The target is a cytosolic fatty-acid binding protein domain-containing protein from Hymenolepididae.

Target sequence: MEPFIGCWKYQTHENFDKFLNCVGVPYLISKIAVRMPASLSFARTENPDEYRTELSTITKTTGGIFKVGEGFQESTMRGGFMDSKIWLEDGVMKQEQNTDKGLIRTTRKIEGDTMFVTYNVGNIDSSQTYVKTS

Starting nanobody, numbered sequentially along the chain: QVQLVESGGGLVQAGGSLRLSCAASGFTLSEFRNAWYRQAPGKEREWVAAIYPIDDITRYADSVKGRFTISRDNAKNTVYLQMNSLKPEDTAVYYCNVIDIRRPSRPKRYWGQGTQVTVSA

Predicted structure:
């Protein structure tokens, strides 16, 4: 987890508007959303082996508290919660999120201060980059 | 054809300054992640500094923070590394690196040939 700890600012995307639409964001909102600032964070809590993740946009912050490899409840942009799990494979962070639109599979890989993120739901693939800010 | 050409290396006494340049042709640097790496003899290449396209966010390795400054001149399509308060441990070949992050699933990486920086005690 150590390389991921900190705050990360969204930079670029590929096909993320289609991904957002596929997971339930209205078409026009998804086109706007990919041009707006967003931040992703991972932090340690006061409890051992426990982490907090947060995704912040100009309108909303979502996330949850988790232990690596254990299921947790993650808040959603639409309100409510979803079943989520985050784990590591050879330094790559993997996440699965169970949604009413399908299973979202996410990977996060770090090269220096750049995080490369991939997303999959159904037959839709997308990606983003983030830069570490703190 | 994409090319990166570094310049500005040389021999300098400890405490001195150098400015490295990386001129790009065949693409627009301001759309990509631009970085400097360095490699000392017998060591692995290490990242030094980077500048990102959105909000020109800059990042530095702890070993150079406060002494080195990365910047970009979009009109000249050139990225710079201003190196101040140089130490003998900064001696290395410095490489310009560009990552095309416009398609994050298929990032393309480009490297310059390197420029030697030697810092004498």
């Amino acid at each position: 987890m150590e390389p991921f700890i900190g705050c990360w600012k969204y930079q670029t995307h590929e096909n993320f508007d289609k991904f957002l639409n596929c997971v339930g964001v209205p078409y026009l909102i998804s086109k706007i959303a990919v041009r707006m600032p967003a931040s992703l964070s991972f932090a340690r809590t006061e409890n051992p082996d426990e982490y907090r993740t947060e995704l912040s946009t100009i309108t909303k912050t979502t996330g949850g508290i988790f232990k690596v490899g254990e299921g947790f409840q993650e808040s959603t942009m639409r309100g409510g919660f979803m079943d989520s799990k985050i784990w590591l494979e050879d330094g790559v962070m993997k996440q699965e999120q169970n949604t009413d639109k399908g299973l979202i599979r996410t990977t996060r890989k770090i090269e220096g201060d750049t995080m490369f993120v991939t997303y999959n739901v159904g037959n839709i693939d997308s990606s983003q980059t983030y830069v570490k800010t703190s | 054809q994409v090319q990166l050409v570094e310049s500005g290396g040389g021999l300098v006494q400890a405490g001195g300054s150098l400015r490295l340049s990386c001129a790009a042709s065949g693409f627009t640097l301001s759309e990509f992640r631009n970085a400097w790496y360095r490699q000392a003899p017998g060591k692995e290449r290490e990242w030094v500094a980077a500048i990102y396209p959105i909000d020109d966010i800059t990042r530095y390795a702890d070993s150079v923070k406060g002494r080195f400054t990365i910047s970009r001149d979009n009109a000249k399509n050139t990225v710079y590394l201003q190196m101040n308060s140089l130490k003998p441990e900064d001696t290395a070949v410095y490489y310009c690196n560009v990552i095309d992050i416009r398609r994050p699933s298929r990032p393309k990486r480009y490297w310059g040939q390197g420029t030697q920086v030697t810092v004498s005690a």

Every structure and outcome here is computed, and nothing has been measured in a laboratory.

Round 1 makes the replacements L29I+F32A, and the variant is predicted to bind more tightly than the starting design. Neither CDR1 position holds a steady contact with the target before or after, and the binder's nearby Arg33 loses its hydrogen bond to target Thr114. The contacts therefore do not explain the gain. Both replacements are carried forward, making this variant the incumbent.

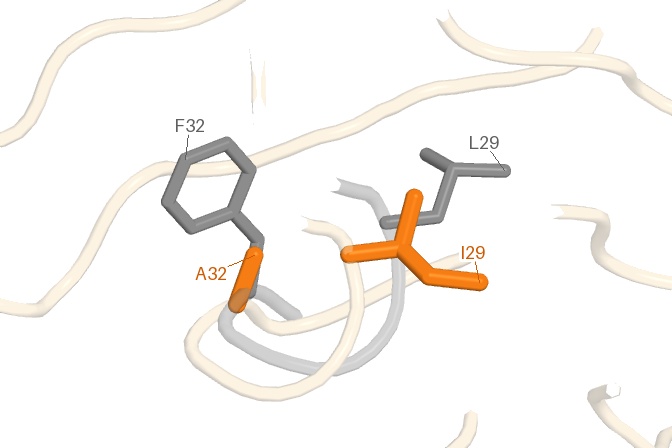
L29I+F32A, with no target residue near enough to draw; in the close-ups, old side chains are gray, new ones orange and target residues blue. Throughout, dashed lines are the polar contacts of just the one model drawn; a bond that most other predictions lack is treated as absent in the text.

Round 2 brings D55G+I99L, and the pair is predicted to bind more tightly than the incumbent. In CDR2, glycine gives up the salt bridge that Asp55 makes with target Lys9. In CDR3, Leu99 grazes target Phe116, where isoleucine has no lasting contact. Neither change can be credited alone, but the salt bridge appears dispensable. Both join the incumbent.

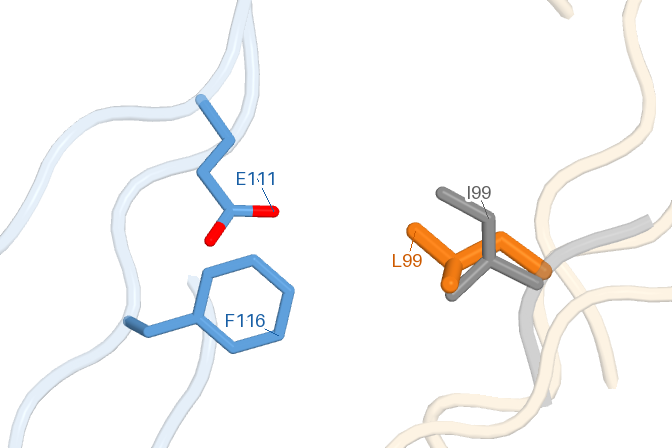
I99L beside target Glu111 and Phe116.

Round 3 tries Y52T+R59Y, which is predicted to bind far more weakly. In the incumbent's CDR2, Tyr52 lies against target Gln11, Thr114 and Val131 and hydrogen-bonds to Thr114. The binder's Arg59 rests on target Asp113 and Lys132, forming a salt bridge with the former and a hydrogen bond to the backbone of the latter. With both replaced, the binder cannot be placed reliably, and the incumbent stays.

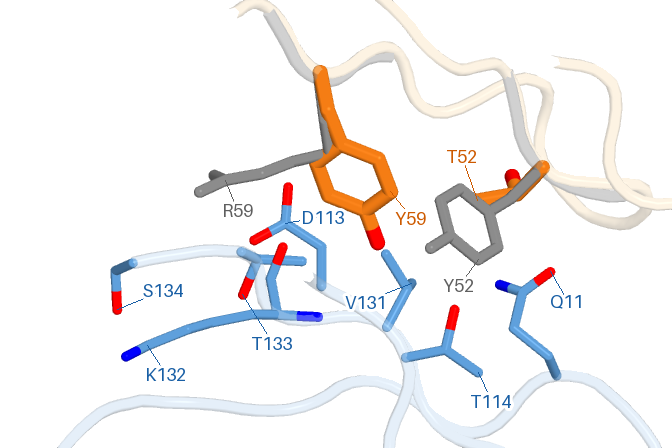
Y52T+R59Y near target Gln11, Asp113, Thr114, Val131 and Lys132.

Round 4 tests R59Y alone, and the binder is again predicted to bind far more weakly, with no dependable placement. Tyrosine can donate a hydrogen bond, but it lacks the positive charge that pairs with target Asp113, and its rigid ring may not reach the Lys132 backbone as arginine does. This replacement is enough to account for the previous loss, so the effect of Y52T remains unknown.

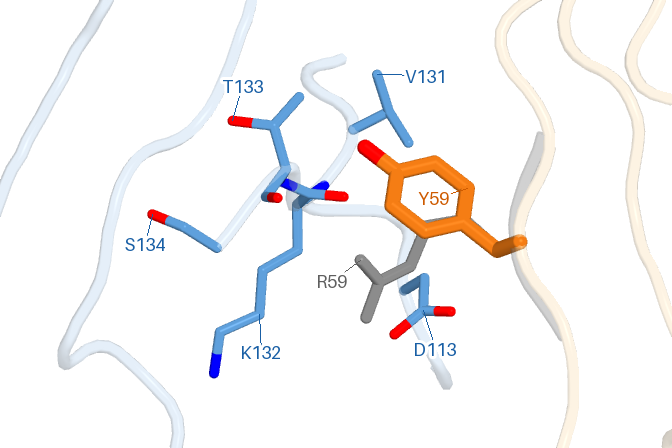
R59Y beside target Asp113 and Val131 through Ser134.

In round 5, P107H is predicted to bind much more weakly. The binder's Pro107, in CDR3, sits against the aromatic ring of target Phe116, whereas the histidine variant has no clear docking position. Proline offers a compact nonpolar surface and restricts the backbone, so a larger, more polar histidine may spoil both the fit and the loop's shape. Proline stays.

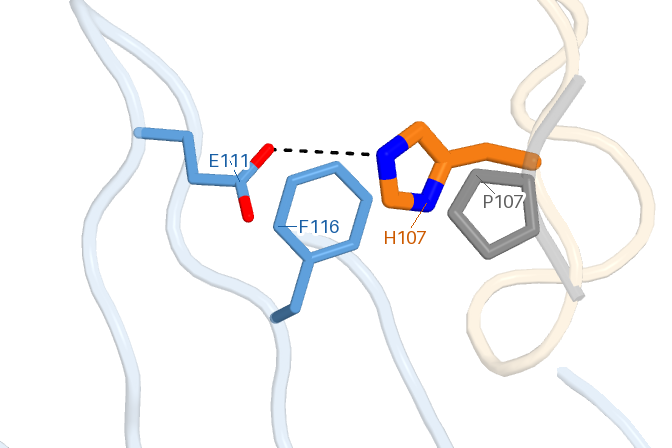
P107H next to target Glu111 and Phe116.

Round 6 introduces I54V, and the result is predicted to bind more tightly. Like isoleucine, valine at this CDR2 position leans on target Gln11 and hydrogen-bonds to it through the binder's backbone. The unchanged contacts do not account for the gain, though a branched side chain one carbon smaller may fit more comfortably. Val54 enters the incumbent.

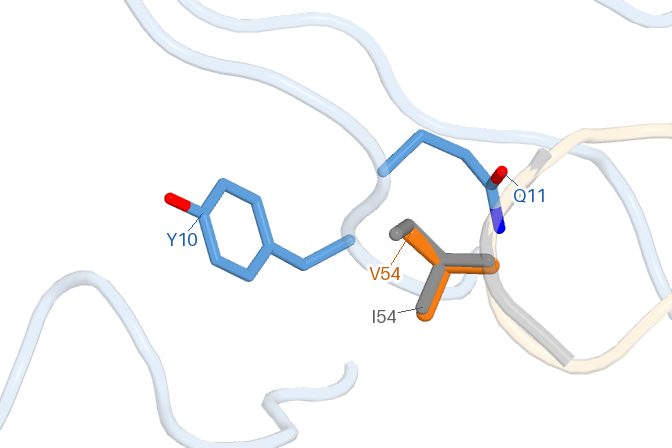
I54V alongside target Tyr10 and Gln11.

With Y52R in round 7, the design is predicted to bind far more weakly. The incumbent's tyrosine spans target Gln11, Thr114 and Val131, and the arginine variant finds no convincing position on the target. This uncharged patch probably suits a flat ring with a hydrogen-bonding tip better than a flexible, charged chain. Tyr52 is retained.

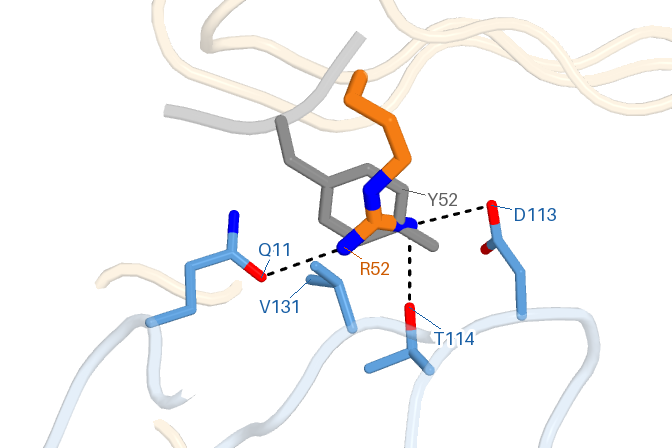
Y52R among target Gln11, Asp113, Thr114 and Val131.

Round 8 combines I57Q+R59Y, a variant predicted to bind much more weakly. The incumbent's Ile57, in CDR2, nestles against target Lys9, Val131 and Thr133, and glutamine would put a polar amide there. The complex cannot be modelled with confidence, but R59Y has that effect by itself, so little is learned about position 57. Neither replacement is kept.

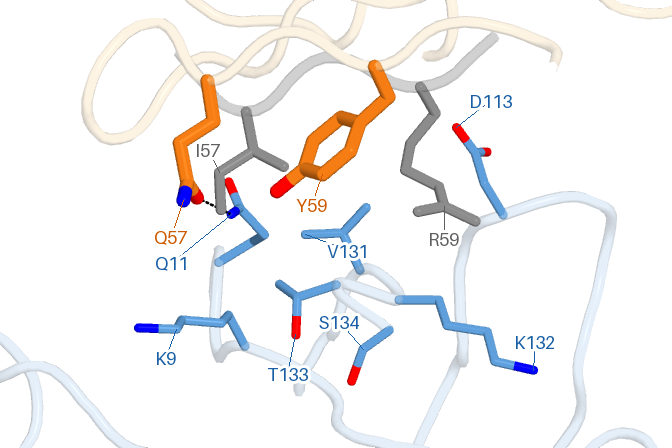
I57Q+R59Y near target Lys9, Asp113 and Val131 through Thr133.

Round 9 makes P104H+S105T, and this version is predicted to bind far more weakly. In CDR3, Pro104 fits against two stretches of target strand, Thr12 to Glu14 and Ser127 to Thr129. The binder's Ser105 hydrogen-bonds to target Glu14 and, through its own backbone, to Ser127. The variant's placement is uncertain; histidine's bulk or threonine's extra methyl could crowd this site. The incumbent stands.

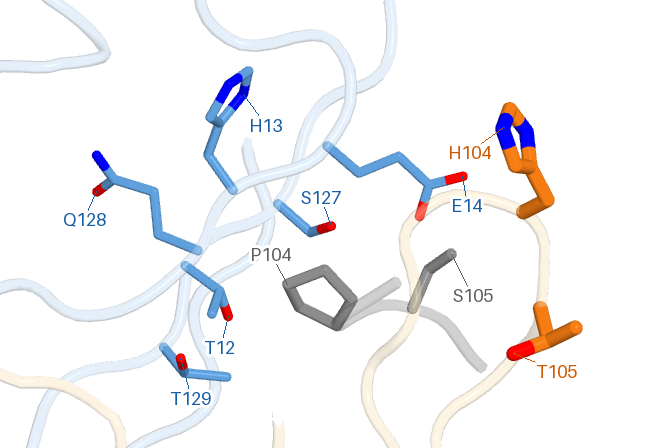
P104H+S105T beside target Thr12 through Glu14 and Ser127 through Thr129.

In round 10, V54S+P104T is predicted to bind much more weakly. The binder docks differently: Thr104 meets target Asp113, away from the strands that cradle proline, and Ser54 only brushes target Lys109 and Glu111, having left Gln11. These new contacts reflect a displaced binder, and either replacement could be responsible. Both are dropped.

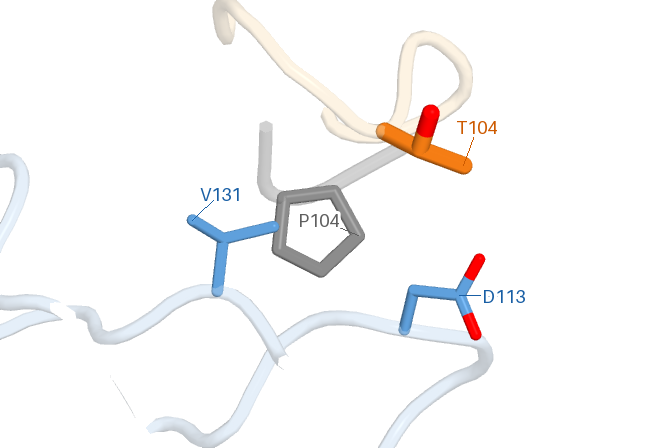
P104T with target Asp113 and Val131.

Round 11 pairs Y52N+R109Y, giving a design predicted to bind far more weakly. Asn52 makes only glancing contact with target Gln11. In CDR3, Tyr109 touches and hydrogen-bonds to target Glu111, replacing arginine's salt bridge. The binder's Val54 lets go of target Gln11, and its Ile57 leaves Lys9. Meanwhile, binder Arg33 gains a salt bridge to target Asp113, and framework Trp47 settles against target Gly112 and Asp113. The interface seems to shift, with the new contacts failing to make up for the old, and the incumbent remains.

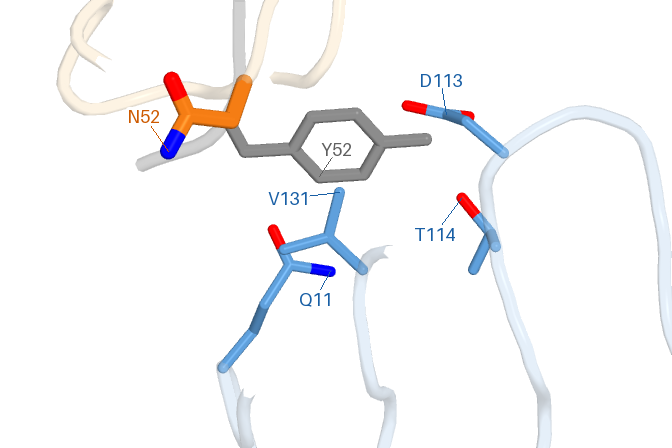
Y52N near target Gln11, Asp113, Thr114 and Val131.

Round 12 tries R103K+P104S, which is predicted to bind much more weakly and yields no trustworthy complex. The incumbent's Arg103, in CDR3, lies along target Glu14 and forms a salt bridge with it. Lysine keeps the charge but has less reach, while serine removes proline's ring from the adjoining strands. The two effects cannot be separated, and neither replacement is adopted.

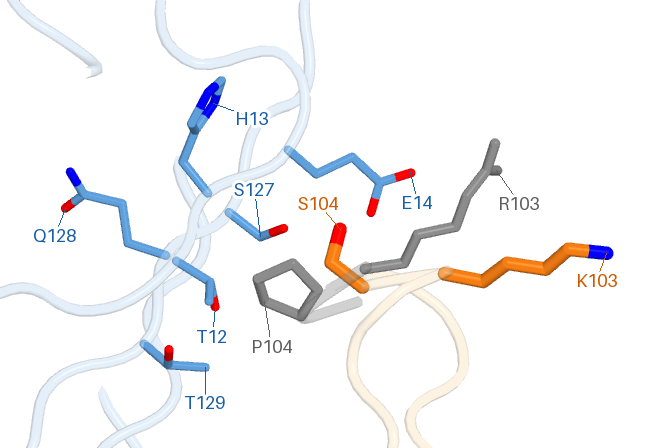
R103K+P104S against target Thr12 through Glu14 and Ser127 through Thr129.

For Y52V+P104K in round 13, the nanobody is predicted to bind far more weakly, and its position is unresolved. Valine lacks the hydroxyl that tyrosine offers target Thr114, and lysine puts a long, charged chain where proline fits between target Thr12 and Thr129. Either could disrupt the fit, so the incumbent is unchanged.

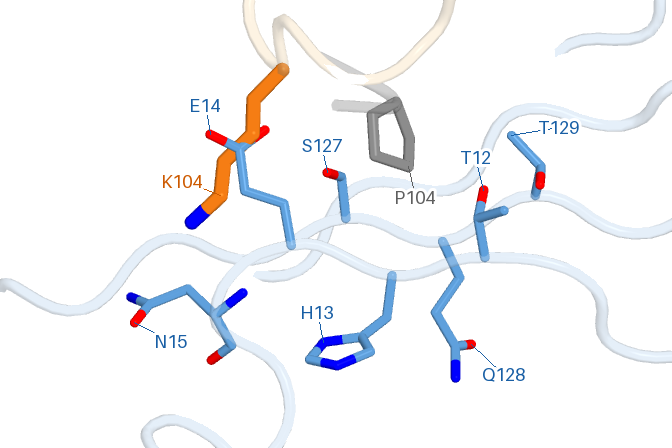
P104K beside target Thr12 through Asn15 and Ser127 through Thr129.

Round 14 makes the single replacement R109M, predicted to bind much more weakly. The binder's Arg109 forms a salt bridge with target Glu111, while methionine, long but uncharged, keeps no steady contact. Together with the earlier tyrosine variant, this suggests that the positive charge matters here. Arginine stays.

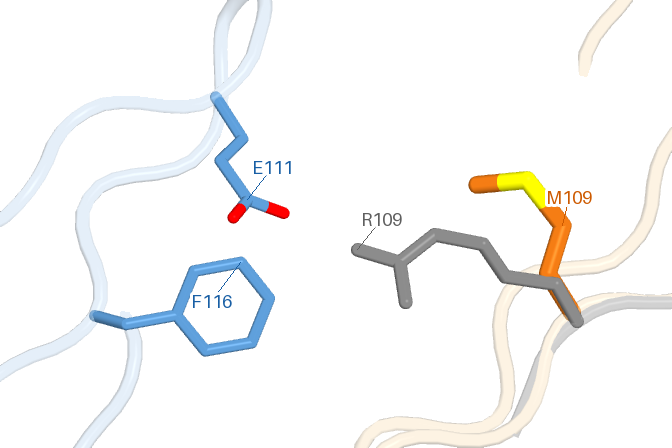
R109M near target Glu111 and Phe116.

In round 15, R59E is predicted to bind far more weakly, and no reliable docking emerges. Glutamate sets a negative charge facing target Asp113 and cannot donate arginine's hydrogen bond to the Lys132 backbone. Since neutral tyrosine also fares badly, losing arginine's interactions probably matters even without repulsion. The incumbent holds.

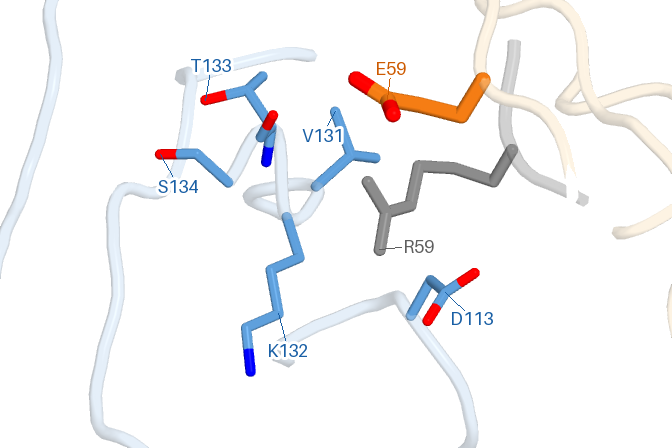
R59E beside target Asp113 and Val131 through Ser134.

The best design is the round 6 incumbent, carrying L29I+F32A+I54V+D55G+I99L. It has a confidently modelled interface and is predicted to bind far more tightly than the starting nanobody.

Final sequence: QVQLVESGGGLVQAGGSLRLSCAASGFTISEARNAWYRQAPGKEREWVAAIYPVGDITRYADSVKGRFTISRDNAKNTVYLQMNSLKPEDTAVYYCNVLDIRRPSRPKRYWGQGTQVTVSA

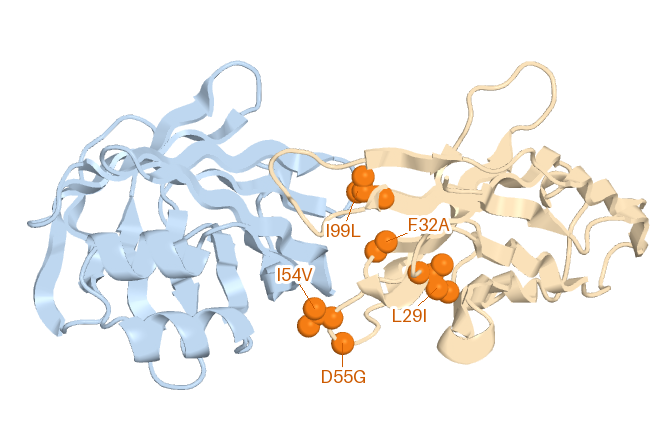
The final complex, with the target pale blue, the binder pale orange and side chains that differ from the start as orange spheres.

The predictions favor a binder that covers the target's strands with CDR2 and CDR3 and meets their acidic residues with positive charge. Single replacements give the firmest support to binder Arg59 facing target Asp113 and Lys132, Arg109 facing Glu111, aromatic Tyr52 over Gln11, Thr114 and Val131, and compact Pro107 on Phe116. At binder position 54, valine is preferred to isoleucine against target Gln11.

Binder Pro104 also looks important, since every variant replacing it is predicted to bind far more weakly, though it is never changed alone. Keeping Arg103 and Ser105 on target Glu14, and nonpolar Ile57 on target Val131, is prudent on thinner evidence. Binder Ile101, which rests on target Thr12, Phe116 and Thr129 and makes a backbone hydrogen bond to Thr12, is untested.

The changes to avoid are removing the positive charge at binder position 59 or 109, giving up the ring at 52, and replacing the CDR3 prolines. The predicted gains come from trimming a side chain while keeping its contacts, and from paired replacements at positions with little or dispensable contact: 29 with 32, and 55 with 99.